# A nanobody against a Flavobacteriaceae lipocalin-like protein

The target is a lipocalin-like domain-containing protein from Flavobacteriaceae, possibly shown here as a single domain. Its site is a face of β-strands and adjoining loops.

Target sequence: MRRTVNFILMICCLSISNAQSGNSTCNTGSQAIVQPFVGEWEESDLKDGSEVFIGRLSTKLNLDDCVLTQRFISADSTFKYQSQGFVNPATQLWEETYVFNSGRYSKYLWIVDGDVLYTLRIGGSRHIDNQHGLKYIDIRKDQFTVVQEESIDGGVTWVKRDTTRIKRLH

Starting nanobody: QVQLQESGGGLVQPGGSLRLSCAASGSTDSIYMIGWYRQVPGKERELVATINRKGDTNFADSARGRFTISRGNAKNTVYLQMNNLKPEDTAVYYCWSIQIGGGLSMTWGQGTQVTVSS

Predicted starting complex, target first:
């Protein structure tokens, strides 16, 4: 209840801002959805009440806030990705393409429902029968939590794989 | 689970109109967004139009102004009205939905052929 109000209110208010912009080519107000995630971050696994550092994340808005760019490097530098995202005009939702240092790619869609941001894998270089996505919760200016989930039965049941805490670098 | 069944495809002359239907069944209260993709053989599927739970509609540039999307009175059916059809609109049209339950899931229909030819 308390945790959702600012995020949701920004989405609602930005509909008015879009009407006043007039000249924005990618304008929808959707930038407010991704703005809390912009910055430089450390990501840690949450295990039994402790945090274990796993890597660093950089998130930026480019091209007049029309393009979202993310970059991740794991603590041991063996796992890396870059992403580029934009608002799809046919959904008015952010879509991202991730490219991994394995040479594979995956495409994700972002959806806000209540105070939770969900992602859903919508495509990629490999066919997978599993549904895979992230649930972003407890979103604050200086931290948020990501729960990685997978469903092997078409979204009927979900298994939690990982929970991470992402904290802003000072 | 959500199941989707398309209907309404067929052969139509250039400049003509066609109305596609998508009947959703199962856990339909969980549907966040529903809409239409199309696919020309040998190409990637292309999103055409969507309608969300609140009734907001959105369109790809190729469909804007010619296509409309609406929800039926009984609520588990979504329609794609396609006007002023062109040969370039020839494709298999797929109903598609996103559901929110424990997480997000995605469902595809089986597809319906639309052919626009003189």
């Amino acid at each position: 209840m308390r945790r959702t109000v600012n995020f949701i209110l920004m989405i609602c208010c930005l509909s008015i801002s879009n009407a006043q912009s007039g000249n924005s080519t990618c304008n929808t107000g959707s930038q407010a959805i991704v703005q809390p995630f912009v910055g430089e971050w450390e990501e840690s696994d949450l295990k039994d009440g402790s945090e274990v550092f796993i890597g660093r994340l950089s998130t930026k808005l480019n091209l007049d806030d029309c393009v979202l760019t993310q970059r991740f490097i794991s603590a041991d530098s063996t796992f890396k990705y870059q992403s580029q995202g934009f608002v799809n005009p046919a959904t008015q939702l952010w879509e991202e393409t991730y490219v991994f240092n394995s040479g594979r790619y995956s495409k994700y869609l972002w959806i806000v429902d209540g105070d939770v941001l969900y992602t859903l894998r919508i495509g990629g270089s490999r066919h997978i029968d599993n549904q895979h996505g992230l649930k972003y919760i407890d979103i604050r200016k200086d931290q948020f939590t990501v729960v990685q989930e997978e469903s092997i039965d078409g979204g009927v049941t979900w298994v939690k794989r990982d929970t991470t805490r992402i904290k802003r670098l000072h | 689970q959500v199941q989707l069944q398309e209907s309404g495809g067929g052969l139509v002359q250039p400049g003509g109109s066609l109305r596609l239907s998508c009947a959703a069944s199962g856990s339909t209260d969980s549907i966040y967004m529903i809409g239409w993709y199309r696919q020309v053989p040998g190409k990637e599927r292309e999103l055409v139009a969507t309608i969300n739970r609140k009734g907001d509609t959105n369109f790809a540039d190729s469909a804007r102004g010619r296509f409309t999307i609406s929800r039926g009175n009984a609520k588990n059916t979504v329609y794609l009205q396609m006007n002023n059809l062109k040969p370039e609109d020839t494709a298999v049209y797929y109903c598609w939905s996103i559901q929110i339950g424990g997480g997000l899931s995605m469902t595809w229909g089986q597809g319906t052929q639309v052919t626009v030819s003189s």

All structures and binding outcomes here are computed, not measured. Numbering is sequential along each chain, with no antibody scheme. Edited residues are always the binder's, and their contact partners the target's.

Initially, CDR3 covers target Ile111, Tyr118, Leu120 and Ile122, CDR1 lies alongside, and CDR2 meets the target's Ala90 loop. Each trial edits the best design so far, and only improvements carry forward.

## CDR3 and the edges of the sheet

Trial 1 puts lysine in place of Ile100, proline in place of Gly103 and histidine in place of Ser105. Ile100 rests against Asp113 and Tyr118, Gly103 grazes Tyr118, Glu149 and Trp158, and Ser105 meets Gln131. The prediction is that binding stays about unchanged. Lys100 forms a salt bridge with Asp113, and the other new residues reach Trp158. Binder Gly102 loses its backbone hydrogen bond to Lys135, so gains and losses may cancel.

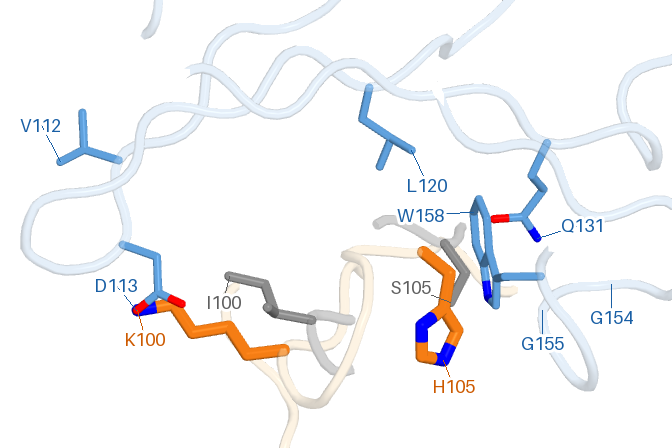
Histidine in place of Ser105 and lysine in place of Ile100, with old side chains gray, new ones orange, and target residues, including Asp113 and Trp158, blue. Dashes in these pictures mark polar contacts in a single prediction; some don't hold up in repeat predictions, and the text doesn't count them.

Trial 2 puts serine in place of Thr50, isoleucine in place of Phe59 and arginine in place of Ile100. Thr50 hydrogen-bonds to the Ala90 backbone, Phe59 skims that loop, and Ile100 contacts Asp113 and Tyr118. The variant is predicted to bind far less tightly than the best design so far. It cannot be placed reliably on the target, so no contacts explain the loss.

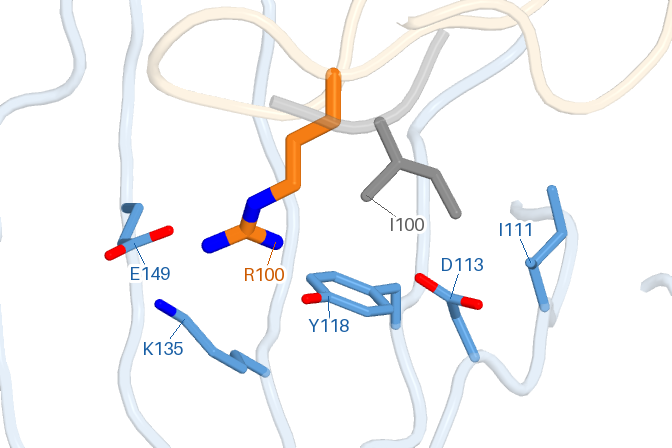
Arginine in place of Ile100, overlaid on the earlier pose, near target Asp113 and Tyr118.

Trial 3 puts leucine in place of Phe59, which brushes Pro89 and Ala90, and glutamate in place of Gly102, whose backbone bonds to Lys135. This variant is expected to bind about equally well. Leu59 stays peripheral, while Glu102 keeps the bond and adds packing and a hydrogen bond at Trp158. Binder Asn58 leaves Thr91 and Gln92, perhaps offsetting that gain.

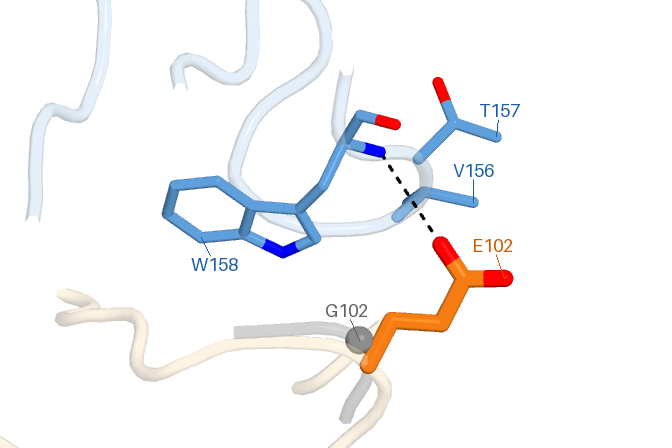
Glutamate in place of Gly102, beside target Val156, Thr157 and Trp158.

## Around target Asp113, Ala90 and Glu149

Trial 4 puts lysine in place of Tyr32, a CDR1 residue lying on Ile111, and threonine in place of Asn58, a CDR2 residue against Ala90, Thr91 and Gln92. Predicted affinity improves, and both edits carry forward. The pose shifts and Lys32 forms a salt bridge with Asp113, while Thr58 merely grazes Cys12. The charge pairing plausibly helps, though neither edit is tested alone.

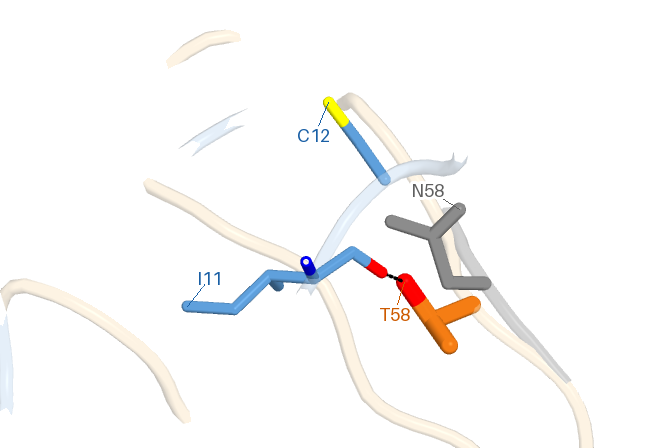
Threonine in place of Asn58 near target Ile11 and Cys12, with the old binder overlaid on the new pose.

Trial 5 puts serine in place of Thr58, near Cys12, and glutamine in place of Gly102, now only skimming Tyr118, Lys135, Glu149 and Trp158. The prediction is that these edits weaken binding. In a shifted pose, Ser58 bonds to the Ala90 backbone and Gln102 to that of Trp158. These gains may not repay the framework contacts lost, including binder Tyr37's hydrogen bond to Thr91.

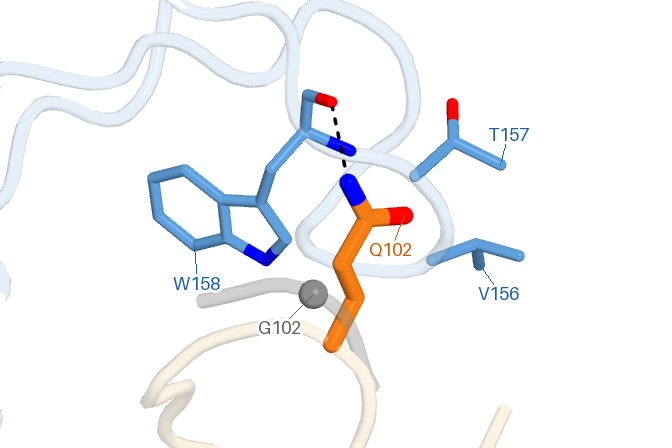
Glutamine in place of Gly102, beside target Thr157 and Trp158.

Trial 6 puts arginine in place of Gly103 and threonine in place of Ser105. Both old residues make only glancing contacts, around Glu149 and Leu120 respectively. The modelled complex binds more tightly, making this the best design so far. Arg103 forms a salt bridge with Glu149 and lies against Trp158, while Thr105 hardly engages. Arginine's long, positive side chain probably suits this acidic and aromatic corner, although the pose also shifts, bringing binder Thr58 onto Ala90.

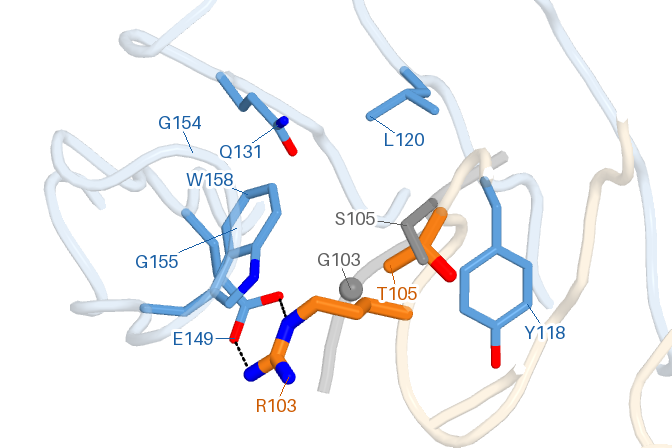
Arginine in place of Gly103 and threonine in place of Ser105, near target Leu120, Glu149 and Trp158.

Trial 7 puts tyrosine in place of Thr58, which bonds to the Ala90 backbone, and lysine in place of Gly102, whose backbone again bonds to Lys135. This variant is expected to bind far worse. Tyr58 lies along Ala90, Thr91 and Gln92 without the hydrogen bond, and Lys102 finds no steady partner. The lost bonds may contribute, as may repulsion from target Lys135.

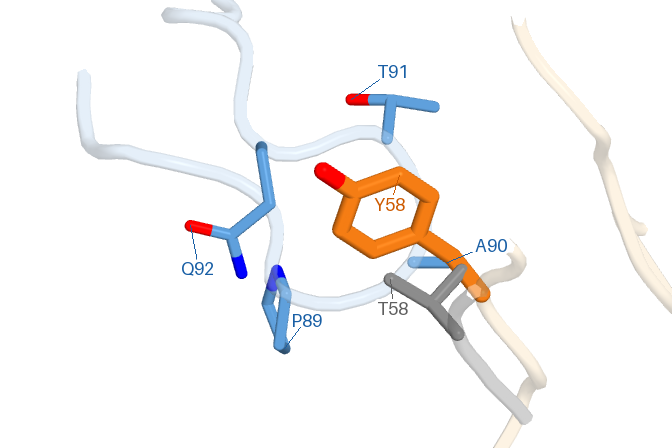
Tyrosine in place of Thr58, beside target Ala90, Thr91 and Gln92.

## The target's Ile111, Tyr118 and Leu120 patch

Trial 8 puts leucine in place of Ile98, serine in place of Gly102 and arginine in place of Leu104. Ile98 contacts Leu109 and Ile111, Gly102 bonds to Lys135, and Leu104 nestles among Ile111, Tyr118, Thr119 and Leu120. Predicted affinity declines sharply. No dependable pose emerges, so the cost of burying a charge on this hydrophobic patch is only a possible explanation.

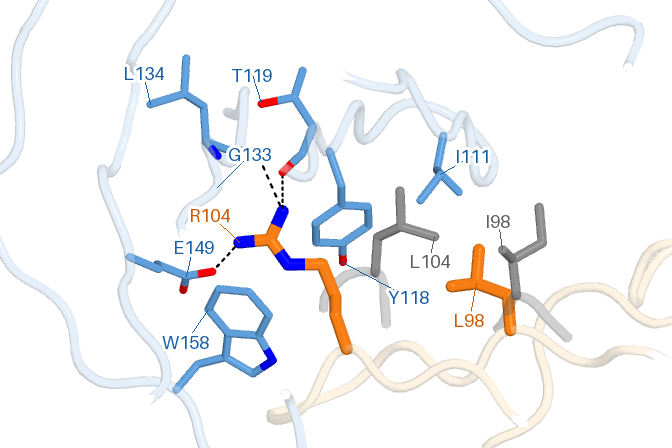
Arginine in place of Leu104 and leucine in place of Ile98, with target Ile111 and Tyr118.

Trial 9 puts valine in place of Met33, phenylalanine in place of Leu104 and leucine in place of Met106. The old residues touch Leu93, the central patch and Ile122, respectively. The prediction is that binding weakens greatly. The binder's placement is uncertain, but since every replacement is hydrophobic, shape may be the difficulty.

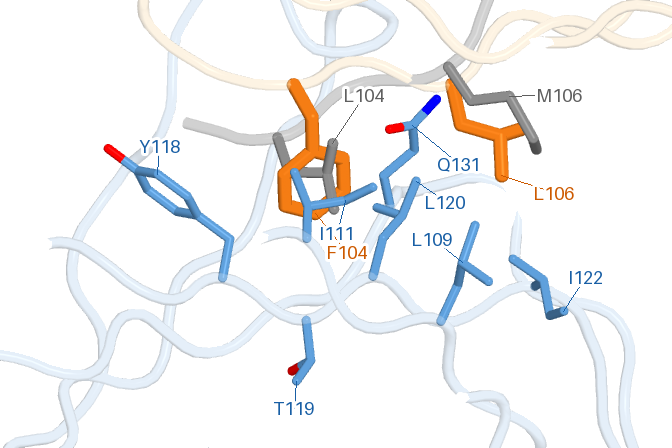
Phenylalanine in place of Leu104 and leucine in place of Met106, with target Tyr118, Leu120 and Ile122.

Trial 10 puts histidine in place of Lys32, serine in place of Thr58 and phenylalanine in place of Ile100. Lys32 pairs with Asp113, Thr58 bonds to Ala90, and Ile100 covers Ile111, Asp113 and Tyr118. The modelled complex binds far less tightly. The pose moves, the salt bridge and the Ala90 bond disappear, and Phe100 misses Tyr118. Histidine, shorter and mostly neutral, is probably a poor substitute for lysine here.

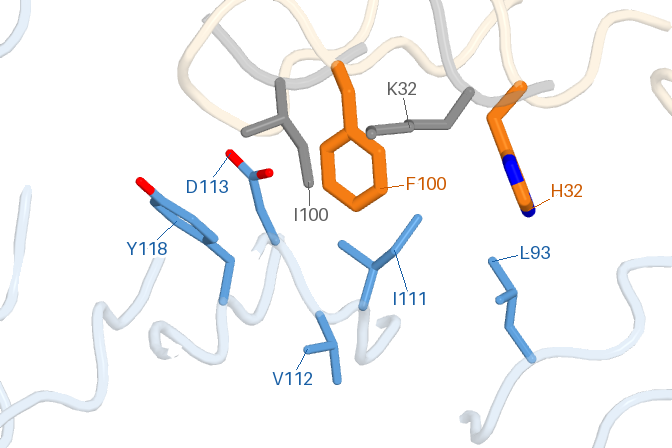
Phenylalanine in place of Ile100 and histidine in place of Lys32, near target Ile111, Asp113 and Tyr118.

Trial 11 puts methionine in place of Ile100 and tyrosine in place of Leu104, both of which lean on Ile111 and Tyr118. This variant is expected to bind much worse. Tyr104 reaches Asp113 instead of Leu120, Met100 scarcely touches the target, and binder Lys32 loses its salt bridge. The bulky ring may be what shifts the pose.

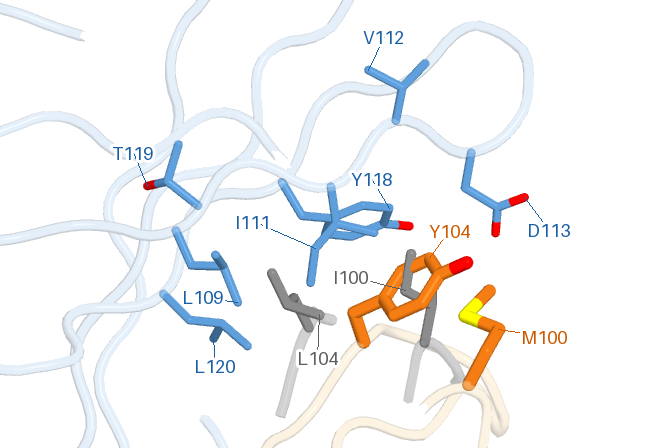
Tyrosine in place of Leu104 and methionine in place of Ile100, near target Ile111, Asp113 and Tyr118.

Trial 12 puts serine in place of Thr50, threonine in place of Leu104 and arginine in place of Thr105. Thr50 currently has no steady contact, Leu104 covers the patch, and Thr105 grazes Leu120 and Trp158. Predicted affinity falls steeply. Without a trustworthy pose, the cause remains unresolved.

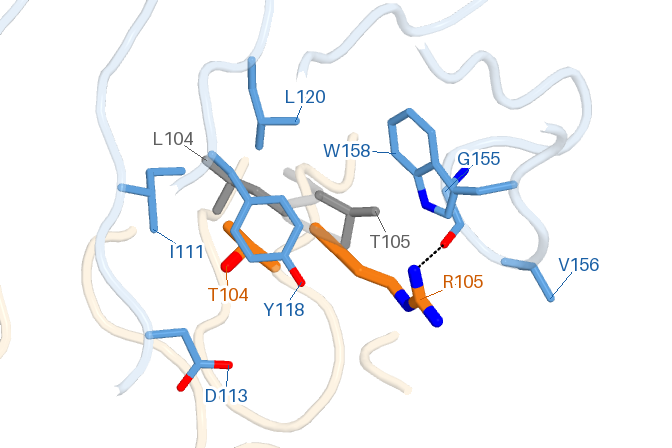
Threonine in place of Leu104 and arginine in place of Thr105, with target Tyr118, Leu120 and Trp158.

## From target Trp158 to Ile122

Trial 13 puts leucine in place of both Gly102, which bonds to Lys135, and Arg103, which engages Glu149 and Trp158. The prediction is that binding becomes far weaker. The pose shifts, Leu102 has no stable contact, and Leu103 retains only Trp158. Hydrophobic contact apparently cannot replace the polar interactions.

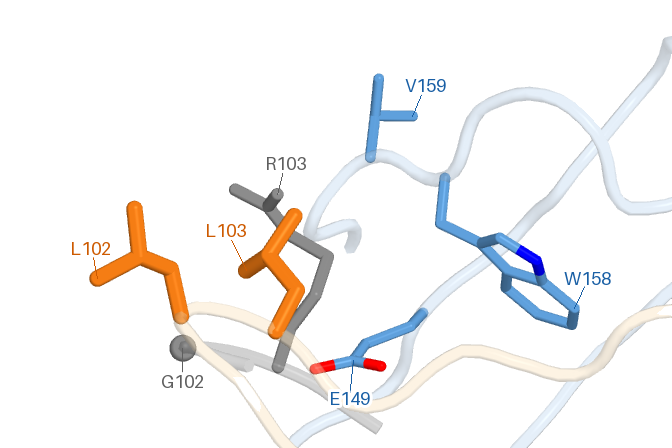
Leucine in place of Arg103 and Gly102 near target Glu149 and Trp158, with the old binder overlaid on the new pose.

Trial 14 puts asparagine in place of Thr58, alanine in place of Leu104 and glutamine in place of Thr105. Thr58 bonds to Ala90, Leu104 covers the patch, and Thr105 skims Leu120 and Trp158. The modelled complex binds more tightly, and all three edits carry forward. Asn58 spans Ala90 to Gln92, Ala104 still touches Tyr118 and Leu120, and Gln105 rests on Trp158. Binder Lys32 and Glu44 gain hydrogen bonds to the Val112 backbone and Tyr105, respectively. Alanine may let its neighbours settle better, but its contribution is not isolated.

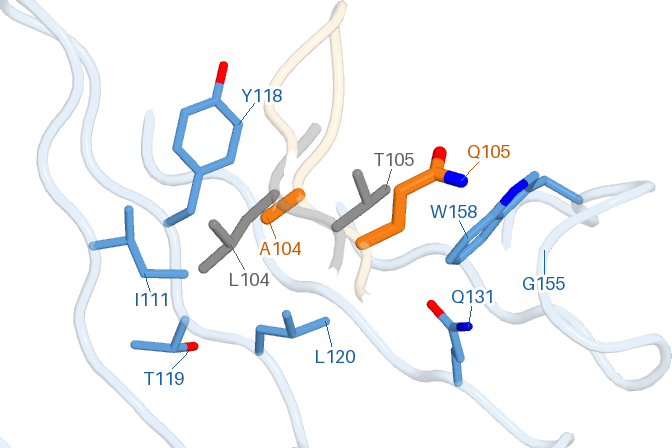
Alanine in place of Leu104 and glutamine in place of Thr105, near target Tyr118, Leu120 and Trp158.

Trial 15 puts isoleucine in place of Thr50, again bonded to Ala90, and lysine in place of Met106, which lies against Leu120, Ile122 and Gln131. This variant is expected to bind worse. Ile50 lacks the bonding hydroxyl, and binder Asn58 slips off Thr91 and Gln92. Lys106 bonds to the Arg121 backbone but leaves Leu120. Either edit could be responsible.

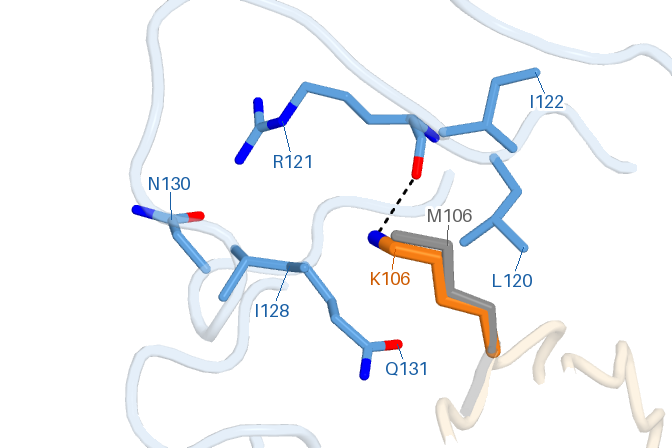
Lysine in place of Met106, beside target Leu120, Arg121 and Ile122.

Trial 16 puts tyrosine in place of Phe59, which brushes Pro89 and Ala90, and threonine in place of Arg103, the partner of Glu149 and Trp158. Predicted affinity declines. Tyr59 remains peripheral, while Thr103 hydrogen-bonds to Glu149 and touches Gly133 through Lys135. These contacts probably fall short of the salt bridge and tryptophan packing they replace.

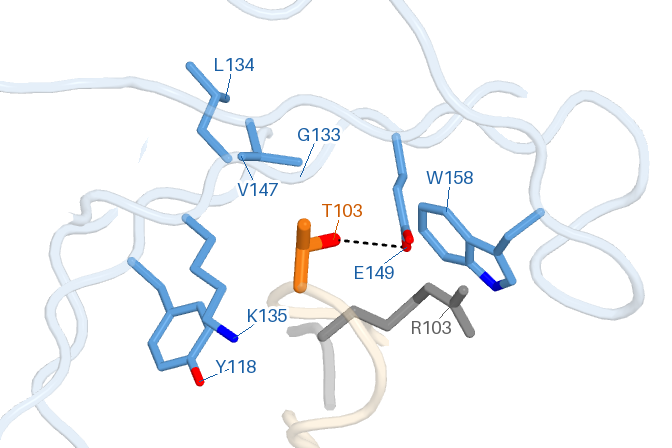
Threonine in place of Arg103, near target Lys135, Glu149 and Trp158.

Trial 17 puts lysine in place of Arg53, which has no steady contact, and aspartate in place of Met106, on Leu120, Ile122 and Gln131. The prediction is that these edits weaken binding. Lys53 stays unengaged, Asp106 keeps only Leu120, and binder Trp108 loses Ile128. A short, charged side chain likely suits this largely hydrophobic surface poorly.

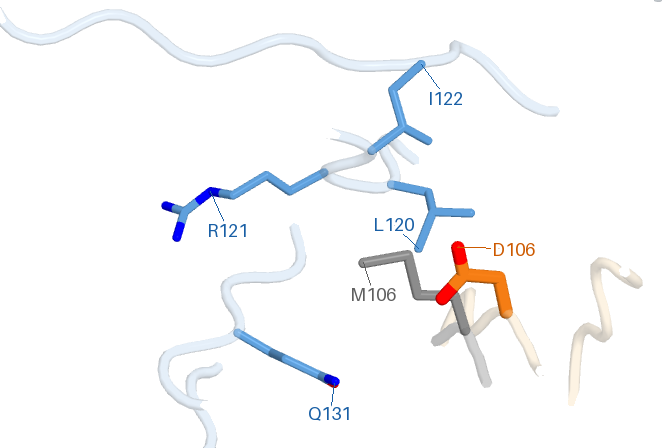
Aspartate in place of Met106, beside target Leu120, Ile122 and Gln131.

## The whole interface

The overall best design comes from trial 14 and is predicted to bind far better than the start, with a confidently modelled interface. It carries lysine in place of Tyr32, arginine in place of Gly103, alanine in place of Leu104 and glutamine in place of Ser105. Binder position 58 has returned to asparagine.

Final sequence: QVQLQESGGGLVQPGGSLRLSCAASGSTDSIKMIGWYRQVPGKERELVATINRKGDTNFADSARGRFTISRGNAKNTVYLQMNNLKPEDTAVYYCWSIQIGGRAQMTWGQGTQVTVSS

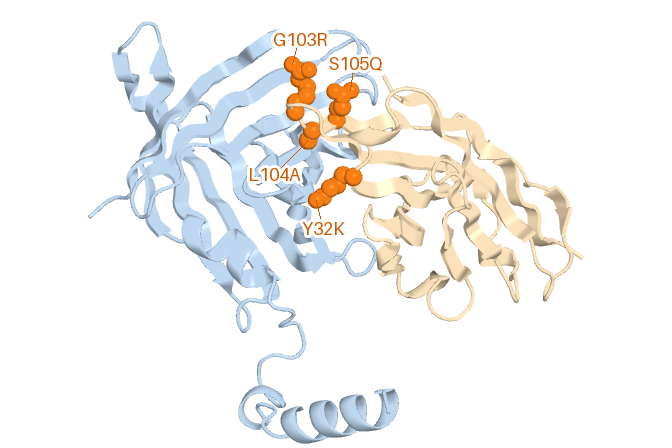
The final complex, with the target pale blue, the binder pale orange and side chains that differ from the start as orange spheres.

The predictions favor a hydrophobic centre flanked by positive charges, though grouped edits make each preference an inference. Binder Lys32 and Arg103 pair with target Asp113 and Glu149. Binder Ile98, Ile100, a small Ala104 and a flexible Met106 cover the target's Ile111, Tyr118, Leu120 and Ile122. At the rim, polar binder residues fit well: Thr50 and Asn58 on the target's Ala90 loop, and Gln105 on its Trp158.

The predictions also favor keeping glycine at binder position 102, where only the glutamate variant holds level. They argue against aromatic residues, arginine or threonine at 104, against charge at 106, and against giving up the positive charge at 32 or 103.